# Minibinder recognition of a CYTH domain-containing protein

Target, from a Bacillota bacterium: MKFEKEITVEVSCNIEELLKILKENAFELKEVYDVNDIYMIDKKYKSIEDKLELLKHTILIRDIIEENKETKQITYKYKEYDENGNITKQGKTNCKINSIEEAVNLFNALDYEKLININDHLLVYANKDDEFVIECVNNKHIYIEIEDKCNYIDKCYKSDEEMKDAINKYNLPLKQNNYYAKKALDELNEI

Starting binder: MATKLEEFKEAYGPALEVYNEMKDELRPEDFQEFIRYVRKYARLGRDDEDAAREFIEEKREKYNR

Backbone model:
Amino acid sequence: MKFEKEITVEVSCNIEELLKILKENAFELKEVYDVNDIYMIDKKYKSIEDKLELLKHTILIRDIIEENKETKQITYKYKEYDENGNITKQGKTNCKINSIEEAVNLFNALDYEKLININDHLLVYANKDDEFVIECVNNKHIYIEIEDKCNYIDKCYKSDEEMKDAINKYNLPLKQNNYYAKKALDELNEI
Amino acid sequence: MATKLEEFKEAYGPALEVYNEMKDELRPEDFQEFIRYVRKYARLGRDDEDAAREFIEEKREKYNR
């Protein structure tokens, strides 16, 4: 079983400023799409105080919107951890669906309710050396995500440090030195 | 050092098998787009074999219309 390594960091500038810096460094836009998630939780868990633990009990109803295609799915991700917080097992189960509303109604009937919505506008940018996914979440937060394997250039980042170095190479204005930002947790903390 | 194809094969072997079974439905230049599609949708929670079949079906419709 193999899973991909990534880092995520929030920037402190607006999108226009970020894109200007990327353009000045020869980045080109490769792809644009939206991902709109509804996190559904079984009502029996709504009293859990630890928000990371709360999120572990959620199921994702996901709407992926591209220029000429829309894909709707339900996704359940599971992770098992050791006592040090390291992932020892993980996987995902998914199914394609025809209707977001009908899926929500089904889960409501199973005593689930909406926890949060995440509307994510994604921009994939690359130059000859690096590839970044820019994520504009709920029109409030802007994140840069780097994955260890690039889609549009022939590059594989070999460590978290290499990914952090790639972001820092361009002097991007970071909101804080947290390269493991959790978008769903950030949204949950704001409600 | 592993190539991009070798890394894809390790992570998405079943998707590559689907591609190889059905590549007569595709043009040779579609292979890079196939790789990107499968990686993207796998990250978005799709089963990689299903993503591979979806890609091929979409191309089939495009080329036959």

All structures and binding effects described here were computed, not measured.

## Candidate 1

Relative to the starting baseline, R46→K with E58→R weakened predicted binding. In the binder's loop, R46 had hydrogen-bonded to target N94; lysine lost that bond and lay near the like-charged target K69. In helix 4, R58 gave up glutamate's salt bridge to that same lysine.

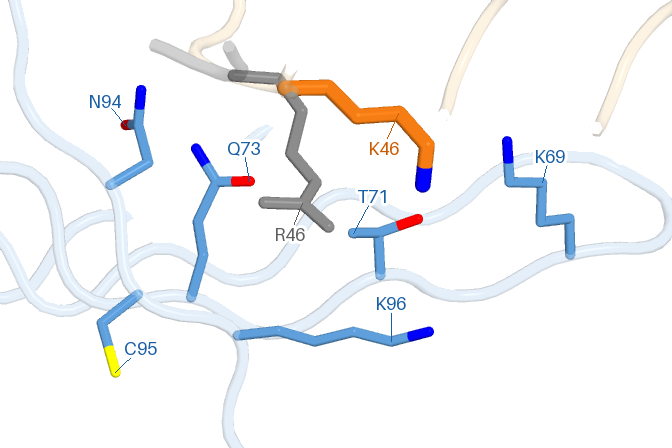
R46→K near target K69, N94 and K96, with the old side chain gray, the new orange and the target blue. Each close-up shows one of several predicted models, with close polar atoms joined by dashes; the text counts only contacts that most of the models share.

## Candidate 2

The mutant carrying R36→Q, K40→R, R43→A and D47→N showed greatly diminished predicted binding. It could not be placed reliably. In the baseline's helix 3, K40 had paired with target E31 and E66, and R43 with target E147. Alanine removed a complementary charge, although its effect was not isolated.

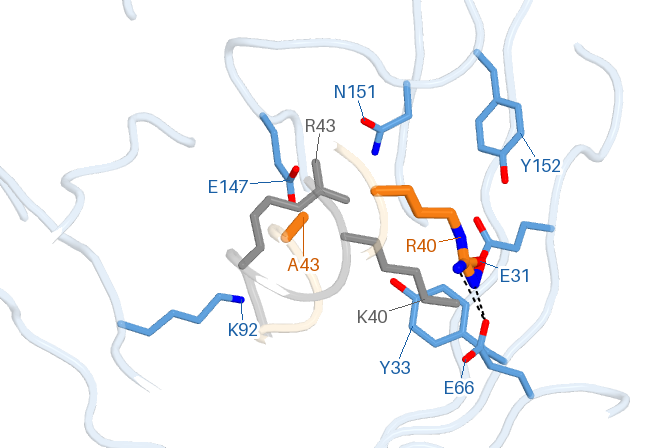
K40→R and R43→A near target E31, E66 and E147.

## Candidate 3

In the Y37→F, R46→Y variant, the binder's predicted hold was weaker. Phenylalanine lacked the hydroxyl that had bonded to target K69. Y46 rested against target T71, Q73 and K96 but lost the bond to N94, suggesting that the new packing did not offset the missing polar contacts.

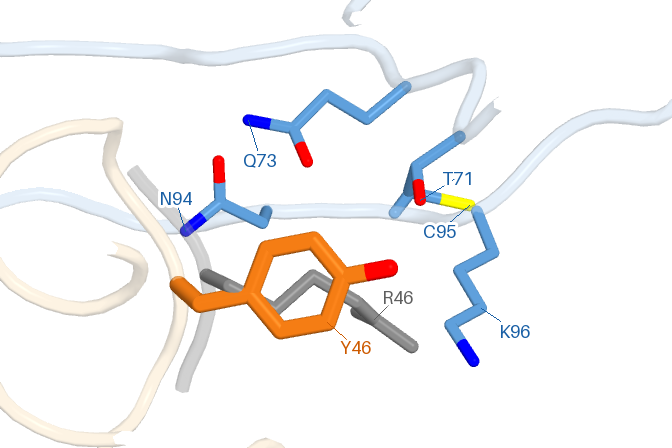
R46→Y near target T71, Q73 and K96.

## Candidate 4

Compared with the baseline, R46→L with E58→R made the modelled interaction weaker, and its geometry was uncertain. Leucine could not offer arginine's hydrogen bond to target N94, while R58 again reversed a charge that had complemented target K69.

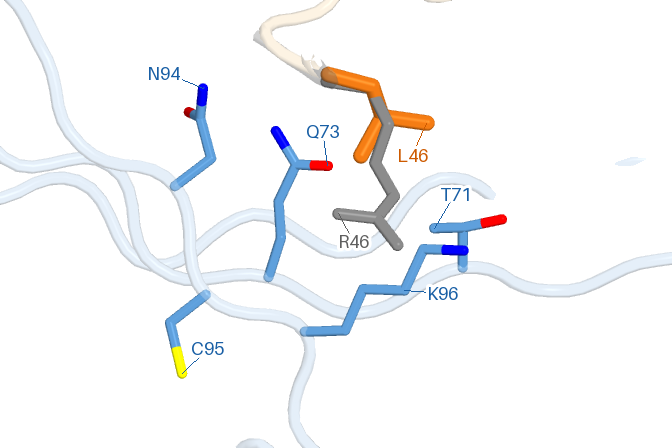
R46→L near target N94 and K96.

## Candidate 5

Combining K40→E, Y41→F, R43→K and L44→H sharply diminished predicted binding, leaving no dependable model of the complex. E40 put an acid where lysine had met target E31 and E66, and F41 lacked the hydroxyl that had bonded to E66. Histidine replaced a leucine nestled against target I64. No single cause could be assigned.

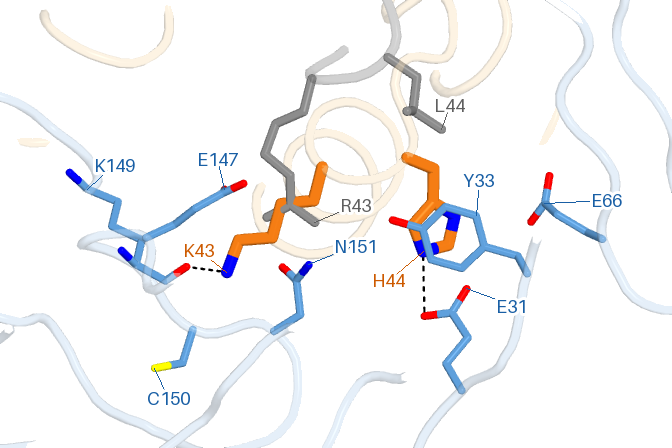
R43→K and L44→H, with target Y33, E66 and E147.

## Candidate 6

In the R39→H, D47→L variant, the predicted hold was much weaker and the binder's placement unresolved. R39, in helix 3, had reached the backbone of target C150, perhaps too far for histidine. Loop residue D47 had bonded to target N94 through its backbone, so leucine's effect was less clear.

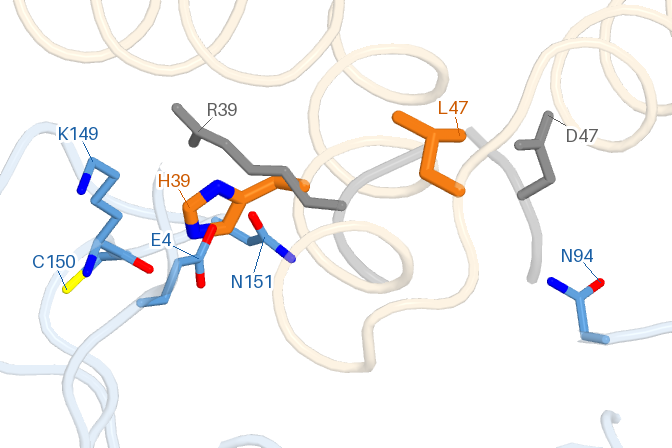
R39→H and D47→L, overlaid on the baseline's pose, with target N94 and C150.

## Candidate 7

Against the baseline, K40→R with R43→E weakened the computed interaction greatly, and no reliable arrangement emerged. Glutamate at 43 would probably repel target E147. Arginine at 40 kept the charge but may have fitted poorly beside target Y33.

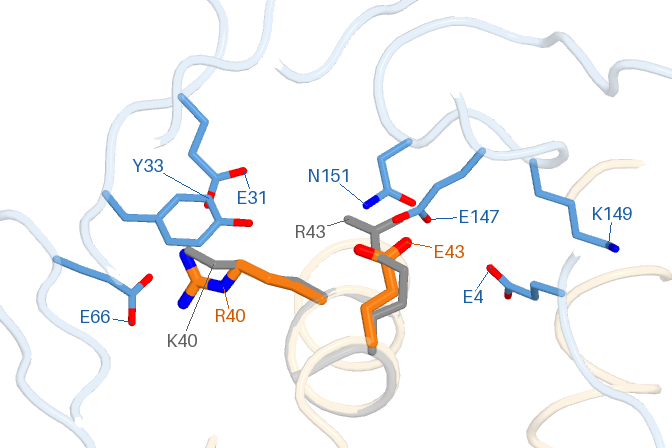
R43→E and K40→R, overlaid on the baseline's pose, near target Y33, E66 and E147.

## Candidate 8

For the R39→S, R43→N mutant, predicted binding fell steeply. Its orientation was uncertain, but short, neutral side chains would plausibly forfeit both the reach to target C150 and the salt bridge to target E147.

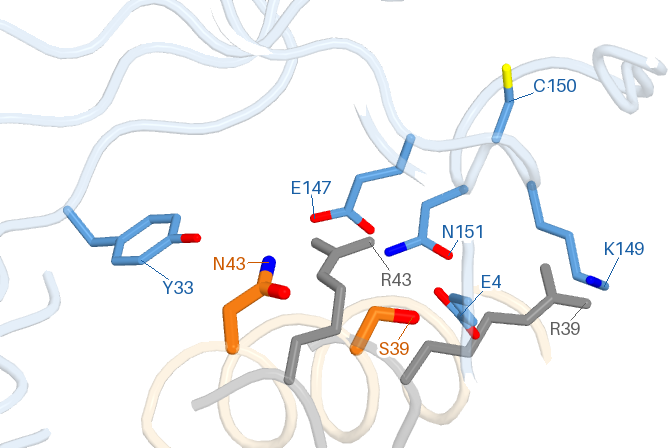
R43→N and R39→S, overlaid on the baseline's pose, near target E147 and C150.

## Candidate 9

With E10→Y, K40→R, Y41→H and D47→K, the modelled hold was far weaker, without a trustworthy pose. Binder E10 had made no steady contact, whereas K40 and Y41 had both engaged target E66. K40→R had recurred in large declines, though never alone.

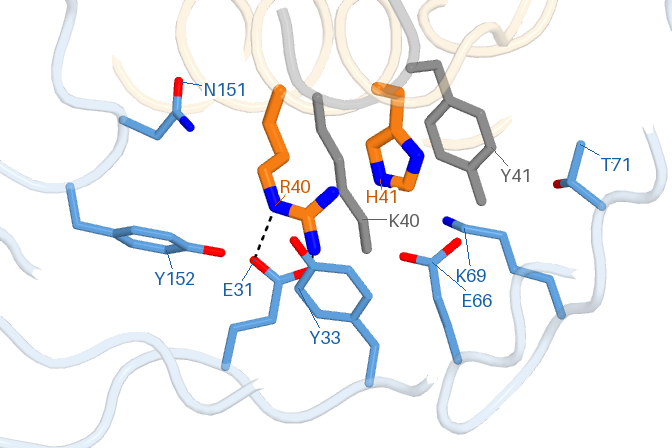
K40→R and Y41→H near target E31, Y33 and E66.

## Candidate 10

Relative to the baseline, R43→K with R46→M strengthened the predicted interaction. Where arginine had paired only with target E147, K43 also bridged to target E6 and E145, suggesting a better fit to this acidic cluster. M46 lost the bond to target N94, but gained a backbone bond to K92 and removed a positive charge beside K96. R43→K had also appeared in candidate 5, so context evidently mattered. This pair became the baseline.

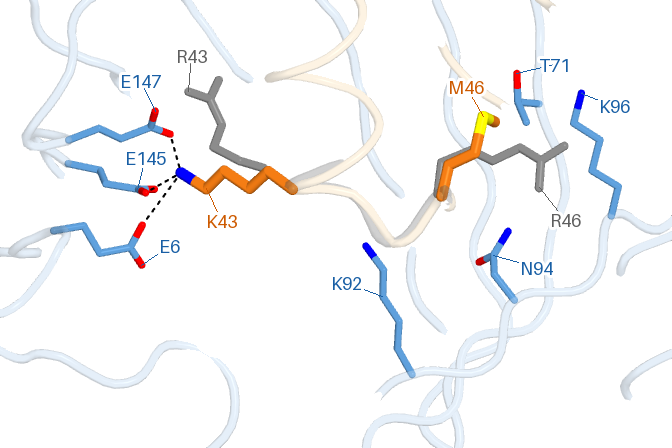
R43→K and R46→M, with target E6, K92, E145 and E147.

## Candidate 11

The Y41→H, E58→L mutant roughly preserved predicted binding. Histidine gave up tyrosine's contact with target I64, but kept the hydrogen bond to E66 and added another to K69. L58 still touched target K69, suggesting that glutamate's salt bridge was dispensable here. Neither replacement was adopted.

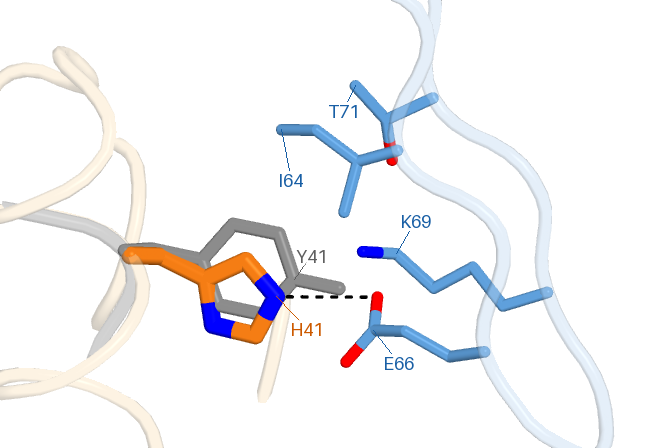
Y41→H near target I64, E66 and K69.

## Candidate 12

In the K4→T, R39→M, M46→I, E54→D variant, the predicted hold was much weaker. The binder shifted, and M39 lost arginine's hydrogen bonds to target C150 and N151, a plausible cause. I46 exchanged the backbone bond to target K92 for contact with T71. Position 4 lost only glancing contacts, and D54 kept its salt bridges.

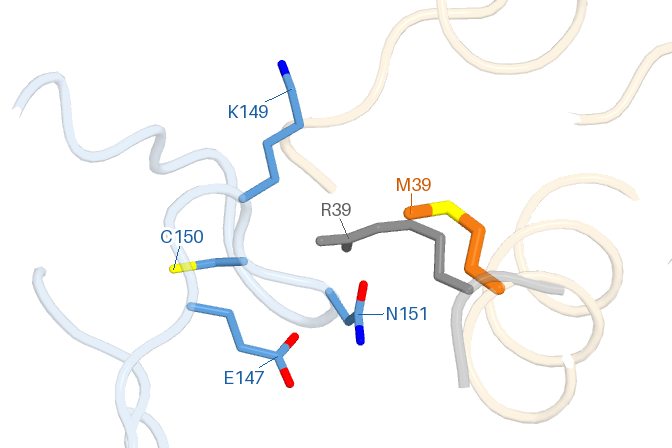
R39→M near target C150 and N151.

## Candidate 13

Compared with the baseline, E7→N, A11→D, Y41→H and E54→D together made the modelled interaction stronger. In helix 1, D11 formed salt bridges to target K2 and K149 where alanine had made no steady contact, possibly outweighing its proximity to target E4. N7 stayed against target K149, H41 bonded to E66, and D54 still paired with K69 and K96. Binder R39 also gained a bridge to target E4. All four replacements were carried forward.

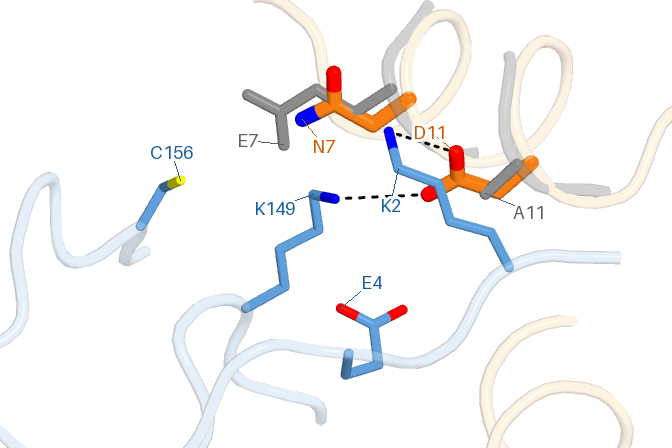
A11→D and E7→N near target K2, E4 and K149.

## Candidate 14

The mutant bearing N7→D, R36→I, D54→R and E58→D showed diminished predicted binding. R54 bonded to target T71 but sat near K69 and K96, probably turning attraction into repulsion. D7, I36 and D58 kept their predecessors' partners, while binder R39 lost a bridge to target E147. The baseline stood.

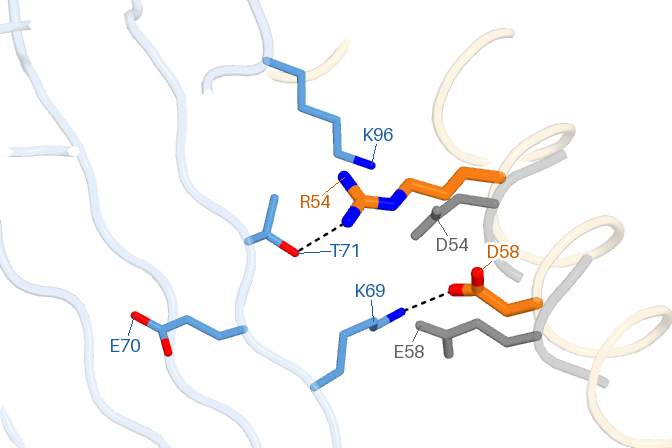
D54→R and E58→D near target K69, T71 and K96.

## Candidate 15

In the K4→V, E6→K variant, the predicted hold was stronger. Position 4 traded its hydrogen bond to target N151 for a backbone bond to target D154. Binder A2 and T3 also bonded to D154, and M1 settled against target I153. Binder position 6 made no steady contact before or after, so the gain may have come from a reseated N-terminus. Both replacements were kept.

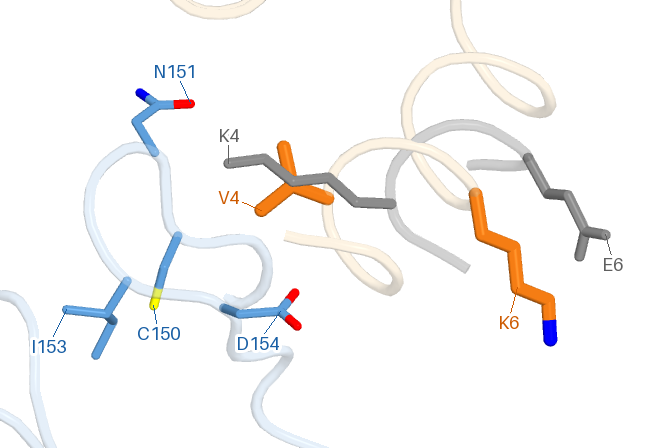
K4→V and E6→K, with target N151, I153 and D154.

## What the predictions favored

Candidate 15 was the best overall, with a confidently modelled interface and far stronger predicted binding than the start.

Final binder: MATVLKNFKEDYGPALEVYNEMKDELRPEDFQEFIRYVRKHAKLGMDDEDAARDFIEEKREKYNR

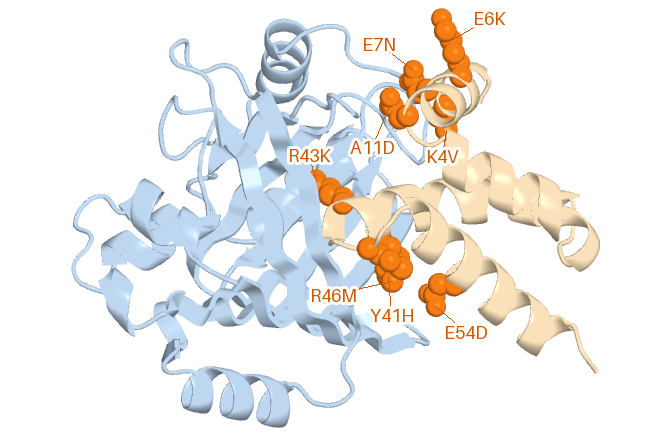
The final complex, with the target pale blue, the binder pale orange and the changed side chains as orange spheres.

The predictions favored a basic helix 3: K40 for target E31 and E66, K43 for the E6, E145 and E147 cluster, and a long hydrogen-bond donor, R39, for the loop around N151. Tyrosine or histidine at binder position 41 bonded to target E66, Y37 bonded to K69, and L44 supplied nonpolar contact with V35 and I64.

Around this core, the favored design placed acids at 11 and 54 opposite target lysines, a neutral methionine at 46, and its N-terminal backbone against target D154.

Because replacements always came in groups, individual effects remained inferences. The predictions disfavored combinations that replaced binder R39, K40 or D47, removed the positive charge at 43, or put arginine at 54 or 58 near the target's lysines.